The target, a SnoaL-like domain-containing protein from Mycosphaerellaceae, had this sequence: MLPSPSDSNASCDSGISSPNDSLSEADIAKQLEQSIYDDVEAVNKRNFGRDGPLYRRKASYWIAEVTAGLASKTLTCDEFVQAVKARTAANPGYRLRAIDFTTTVDTKNGRAEIFANMEVSGGWDGVVVPNVTLCEYHRIDGKWYHVAHRSMPGMDPNMLR

The starting design was a 63-residue minibinder: MKREKAKKLVRSLKRQYDYVDSLEKEVEEGNPDSEEGKEALARFRFIKKELSFFISRAERRLD

The two are predicted to dock like this:
Amino acid sequence: MLPSPSDSNASCDSGISSPNDSLSEADIAKQLEQSIYDDVEAVNKRNFGRDGPLYRRKASYWIAEVTAGLASKTLTCDEFVQAVKARTAANPGYRLRAIDFTTTVDTKNGRAEIFANMEVSGGWDGVVVPNVTLCEYHRIDGKWYHVAHRSMPGMDPNMLR
Amino acid sequence: MKREKAKKLVRSLKRQYDYVDSLEKEVEEGNPDSEEGKEALARFRFIKKELSFFISRAERRLD
Repeated sequence: MLPSPSDSNASCDSGISSPNDSLSEADIAKQLEQSIYDDVEAVNKRNFGRDGPLYRRKASYWIAEVTAGLASKTLTCDEFVQAVKARTAANPGYRLRAIDFTTTVDTKNGRAEIFANMEVSGGWDGVVVPNVTLCEYHRIDGKWYHVAHRSMPGMDPNMLR
Repeated sequence: MKREKAKKLVRSLKRQYDYVDSLEKEVEEGNPDSEEGKEALARFRFIKKELSFFISRAERRLD
């Protein structure tokens, strides 16, 4: 029995449980990096539903740290998604693009981190603004969950004058 | 491995830090007590603090 109509796909999970079938650090990194691409695509397609990628595999204690003036502010997952939704509504041309990743996976401790170089377009002045985002992940019951998100705008010399 | 990417990331973040540091010094040498100068200094110092966090976290991956 090898059906794939179910999200849990128990037959795949039950048939794949050996060291050769375990994800390597490189495979885990690609899986987590793909989840960032999926999040970017969801934002670009304005897919903000609770059944969608932006809520998938988030730990119950997930947080985002965002800039609010000259300080950082902590948001829950829902607050963050609503803030992004509001931003895309205010800026219909708003787009994200993931450029590359620097990924570390510590399978012994069940932790991973991704520094994502991003580009943001469709904001002010038609300028593409670089952004660096740190995503942190924990392994919980054999699954990898996003636990923290923190981004920092990149420095464009022309924007700082 | 991933060490070369982490080194490139750290270099990029440090260059950004040095650039913001130079902008802060320009304001300090110019008119730092104006309202525009005070705002710029506060902003650059905040950005340096954020960059320091990212640099420190990225450097831990080189150990």

The site combined a surface of target strands with neighboring loops and helical turns. The strands displayed hydrophobic F115, V132, L134 and M152 alongside charged E113, E136 and R150, while L70, M155 and L160 offered nonpolar surface beyond them. The binder's second helix made most of the contacts, with support from its first. None of these binders was made or assayed, and all structures and binding effects were computed.

The first variant, F44Y in the second helix, was a better predicted binder than the starting design. The phenylalanine had rested against target L160, whereas the tyrosine found no steady partner, so the contacts did not explain the gain. This variant became the working design.

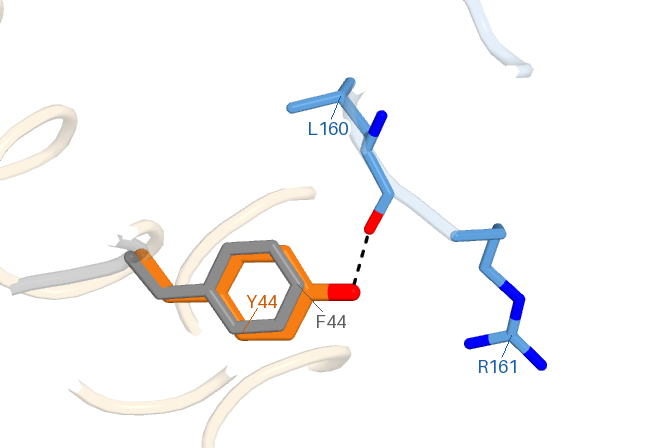
F44Y near target L160 and R161, with the old side chain gray, the new one orange and target residues blue. Dashes in these pictures mark polar contacts in a single prediction; a bond that most other predictions lack is treated as absent in the text.

E50D, also in the second helix, was far inferior by the score and was discarded. Both acids formed a salt bridge with target R150, but aspartate, one methylene shorter, lost the packing against P153. Keeping the charge pair was evidently not enough.

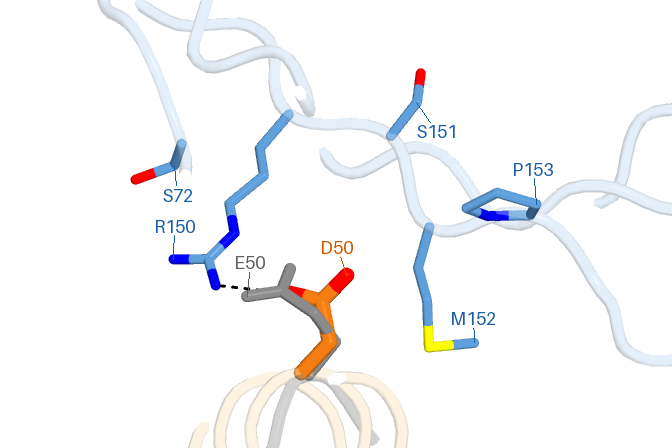
E50D with target R150, M152 and P153.

Pairing Y19F in the first helix with R57K in the second gave a much poorer predicted binder. Binder Y19 had touched target L160, while R57 had bridged E113 and E136 and lain against F115 and L134. The variant could not be placed reliably on the target. Lysine may have been unable to replace arginine's broad guanidinium group, but the lost tyrosine hydroxyl could also have mattered.

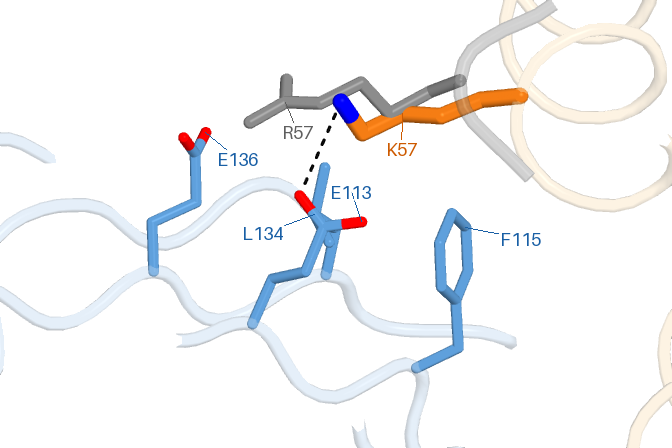
R57K with target E113, F115, L134 and E136.

R43Y, in the second helix, proved superior by the score and entered the working design. Where arginine had only grazed target L70, tyrosine packed against L70, D156 and M159 and hydrogen-bonded to the D156 backbone. Binder Y44 also gained a hydrogen bond to the backbone of target M159, although binder L9 left T102. A ring tipped with a hydroxyl probably suited this mixture of nonpolar side chains and exposed backbone.

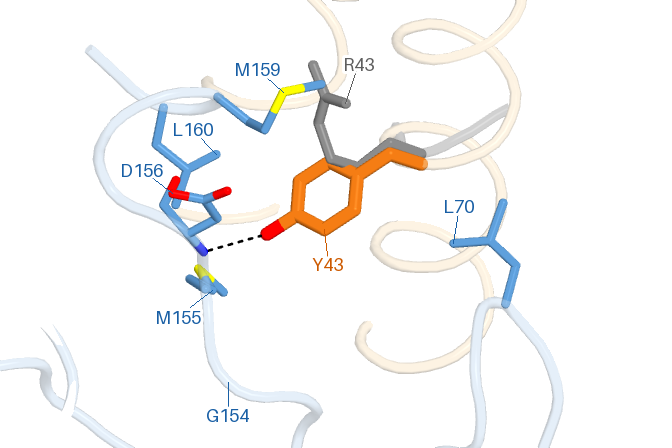
R43Y with target L70, D156 and M159.

Tried again in this new background, E50D yielded a much poorer predicted binder. The salt bridge to target R150 survived, but packing against M152 and P153 disappeared, and binder F46 also lost P153. The repeated result suggested that position 50 needed reach.

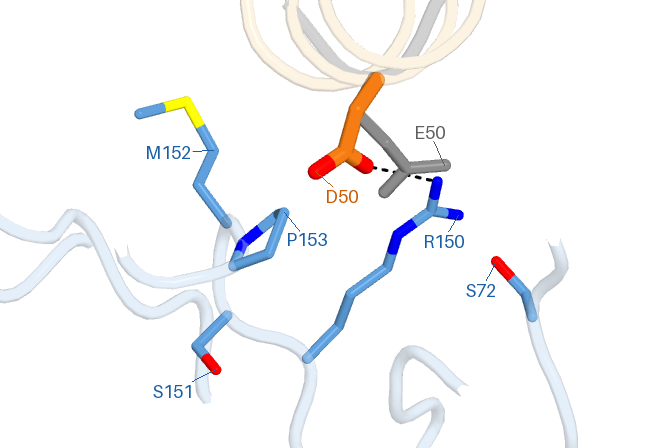
E50D beside target R150, S151, M152 and P153.

The Y43A variant was far inferior by the score. Alanine merely brushed target L70 and L160, replacing neither the ring's packing nor its hydrogen bond. Binder L23, Y44 and I47 also lost contacts with target L160, M159 and P153, respectively, so the tyrosine may have helped to seat its neighbors.

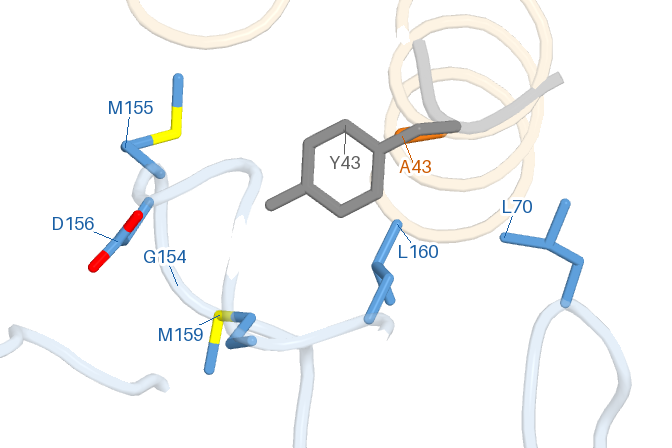
Y43A with target L70, D156, M159 and L160.

Y43H made a much poorer predicted binder, and Y43 stayed. Histidine retained target L70 but not D156 or M159, and binder L23 and Y44 again lost their contacts. An aromatic ring alone seemed insufficient without the length and hydroxyl of tyrosine.

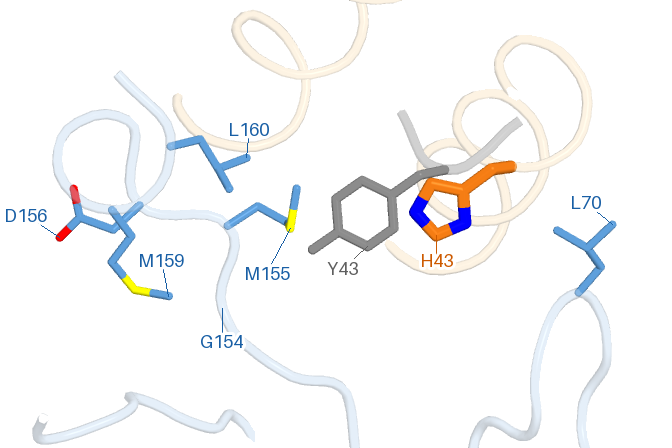
Y43H with target L70, D156 and M159.

The adjacent mutations E50T and L51I together were far inferior by the score. Isoleucine preserved leucine's contact with target M152, but threonine gave up the R150 salt bridge and scarcely reached S151 and M152. Binder Y43 also lost its hydrogen bond and much of its packing. Shortening residue 50 was a plausible cause, although both new residues were β-branched, a shape that helices tend to disfavor.

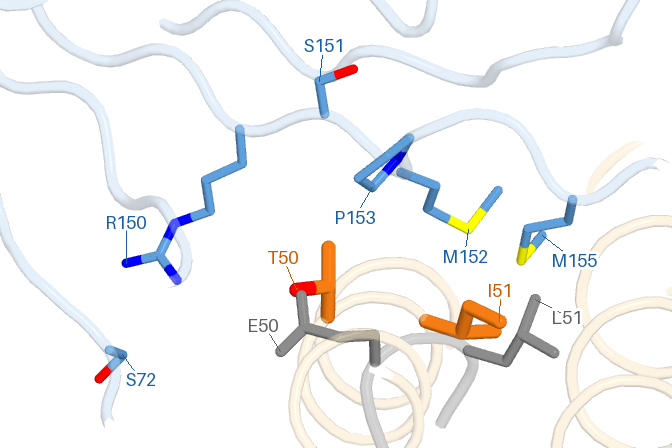
E50T and L51I with target R150, S151, M152 and P153.

With I47T, in the second helix, the design became a much poorer predicted binder. Isoleucine had packed against target P153, which the smaller, more polar threonine hardly met. Binder Q16 lost target M155, and Y43 lost L70 and its bond to D156. Nonpolar bulk here apparently supported the surrounding interface.

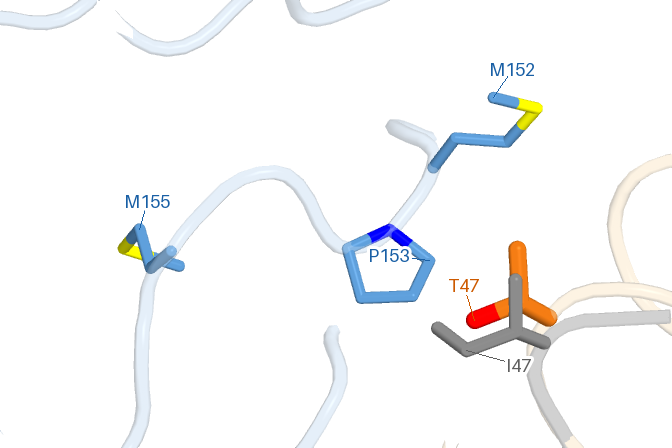
I47T with target M152, P153 and M155.

A variant combining F46A and A58L, both in the second helix, was far inferior by the score. The phenylalanine had covered target T67, L70, A71 and P153, whereas alanine only skimmed T67 and G69. Residue 58 met target F115 before and after. Elsewhere, binder K2 lost a salt bridge to target E25, L9 lost F115 and Y43 lost L70. Either the missing ring or crowding by the new leucine could have contributed.

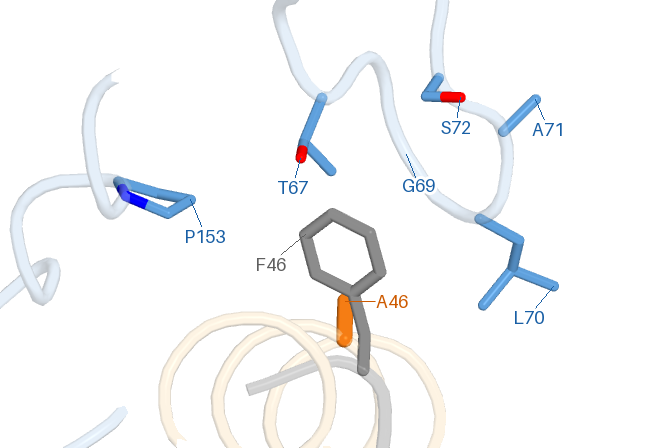
F46A with target T67, G69, L70, A71 and P153.

K5R, in the first helix, left the score essentially unchanged and was not adopted. Both side chains hydrogen-bonded to the backbone of target F101, and arginine's added contact with T102 brought no evident benefit.

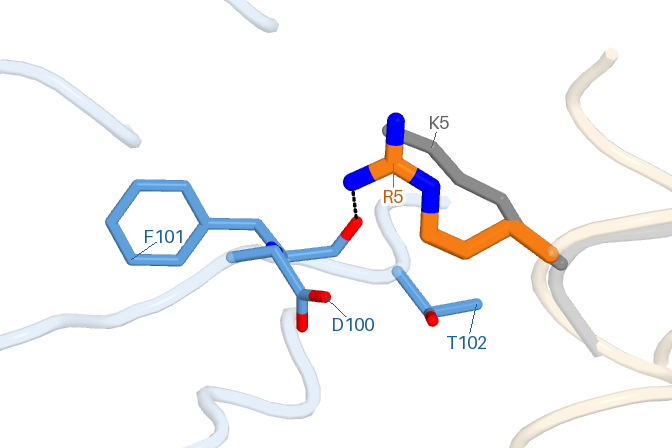
K5R with target D100, F101 and T102.

Introducing A6K in the first helix along with R57N produced a much poorer predicted binder, for which no dependable bound arrangement emerged. Binder A6 had been only marginally in contact with target T102. The short, neutral asparagine could not reproduce arginine's salt bridges to target E113 and E136, a likely cost, though one not separable from that of A6K.

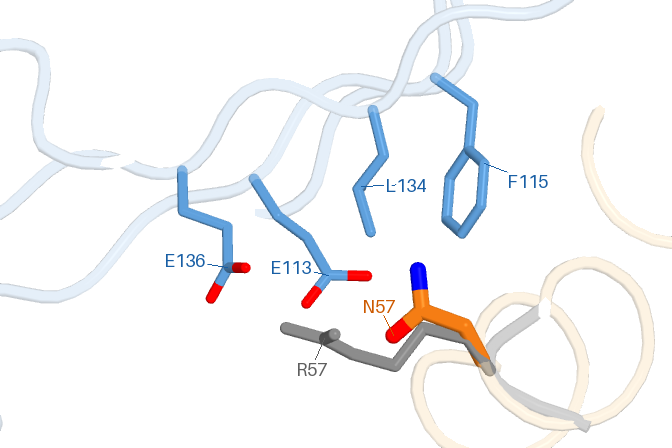
R57N, with the variant laid onto the earlier design's pose, near target E113, F115, L134 and E136.

L9E, in the first helix, combined with R57D was inferior by the score. The binder adopted a different pose, in which E9 still touched target F115 but lacked leucine's contact with V132, and D57 had no lasting partner. Repulsion from target E113 and E136 may have contributed, as may the charge introduced against a hydrophobic patch.

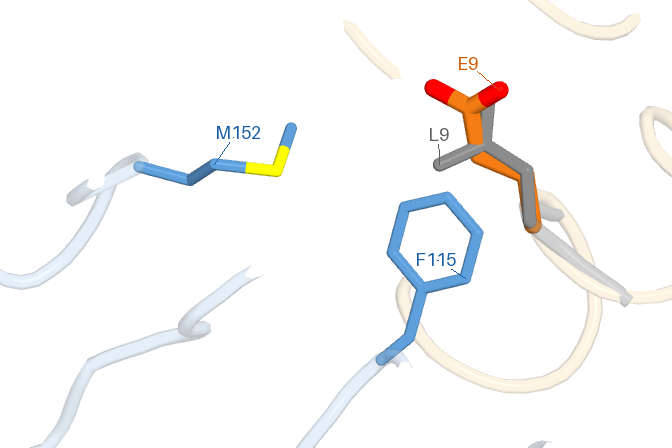
L9E, with the old binder laid onto the new pose, near target F115 and M152.

F46L on its own gave a poorer predicted binder. Leucine kept target T67, L70 and P153 but missed A71. Binder Y43 lost L70 while gaining a hydrogen bond to the backbone of target G154, and binder L9 regained T102. The broader phenyl ring seemed to fit this patch more fully.

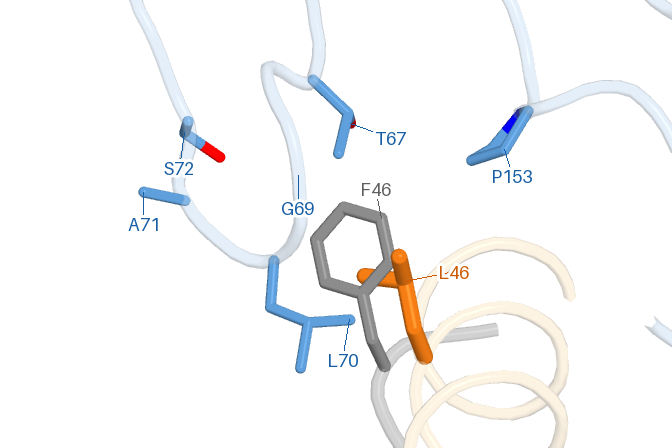
F46L with target T67, L70, A71 and P153.

The variant carrying A6Q and A42I, one in each helix, was inferior by the score. Glancing contacts with target T102 and L70, respectively, became full packing contacts, while binder K2 lost its salt bridge to target E25. These changes did not clearly explain the outcome, but they showed that added contact need not improve a design.

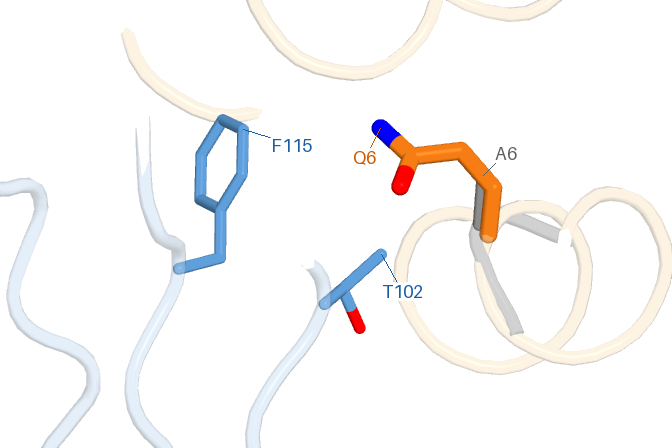
A6Q with target T102 and F115.

Y19D with F53L resulted in a much poorer predicted binder. In the working design, Y19 had hydrogen-bonded to the backbone of target L160, and F53 in the second helix had lain against L134 and R150. The variant's position on the target was too uncertain to show which aromatic residue was missed more.

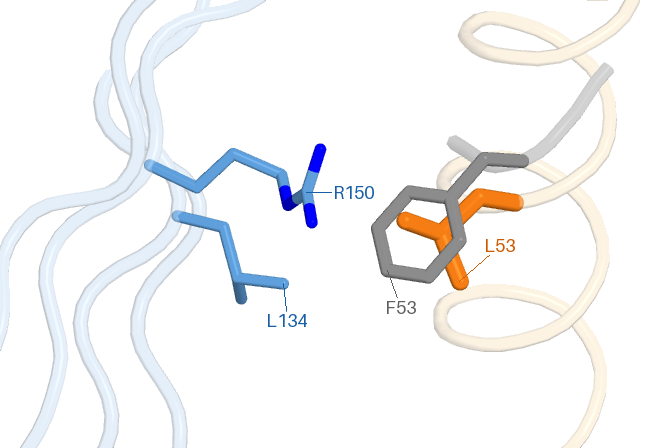
F53L with target L134 and R150.

M1N, at the binder's N terminus, and R61M, near the end of the second helix, were together superior by the score, and both were retained. Residue 1 made no persistent target contact in either form. R61 had packed against and hydrogen-bonded to target T104, whereas methionine spread across T102, T103, T104 and F115. Its flexible, nonpolar chain was the likelier source of the gain, although neither mutation was tried alone.

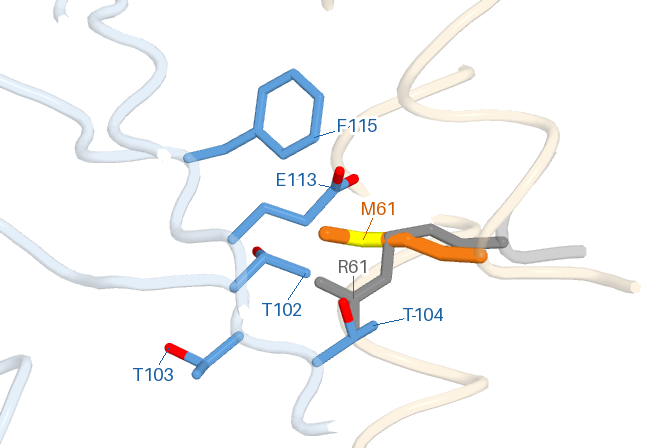
R61M with target T102, T103, T104 and F115.

Combining V20A in the first helix with E50K gave a better predicted binder, which became the working design. Residue 20 stayed at the fringe of target M155. Lysine gave up glutamate's contacts with target R150 and P153 but kept M152, and it formed a salt bridge with E65 and a hydrogen bond with S72. Binder Q16 gained a hydrogen bond to the backbone of target M155, and Y19 and A42 gained packing against M155 and L70, while F46 lost P153 and F53 lost L134. Position 50 thus appeared to accept either charge on a long side chain, though the contribution of V20A remained unresolved.

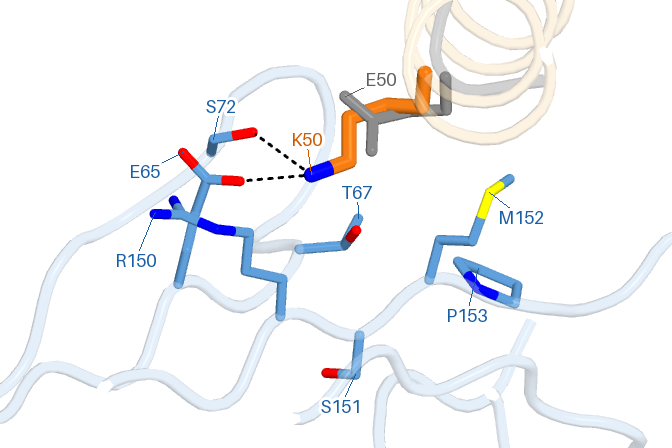
E50K with target E65, S72, R150 and M152.

This design was the best overall and far superior to the start by the score. It carried M1N, V20A, R43Y, F44Y, E50K and R61M, and its interface was predicted with confidence.

Its sequence was: NKREKAKKLVRSLKRQYDYADSLEKEVEEGNPDSEEGKEALAYYRFIKKKLSFFISRAERMLD

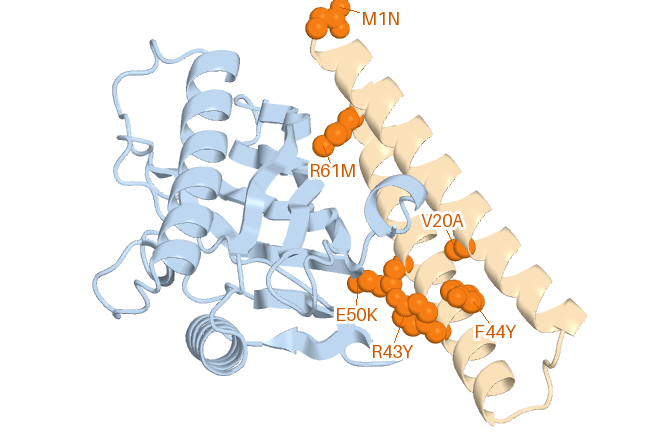
The final complex, with the target pale blue, the binder pale orange and side chains that differ from the start as orange spheres.

Overall, the predictions favored a largely hydrophobic face on the binder's second helix. Single mutations supported phenylalanine at 46 against target T67, L70 and A71, isoleucine at 47 against P153, and tyrosines at 43 and 44, which ended up against L70 and M155 without their earlier hydrogen bonds. Binder L9, L51, F54, A58 and M61 covered the strands around target F115 and M152, although F54 was never varied and the others changed only in pairs.

Among charged residues, the predictions favored long side chains able both to pack and to form salt bridges: lysine or glutamate at binder position 50 and, on the evidence of paired mutations, arginine at 57 facing target E113 and E136. The changes to avoid were smaller side chains at 43, 46, 47 and 50 and, less certainly, replacement of R57 or Y19 and added bulk at position 6.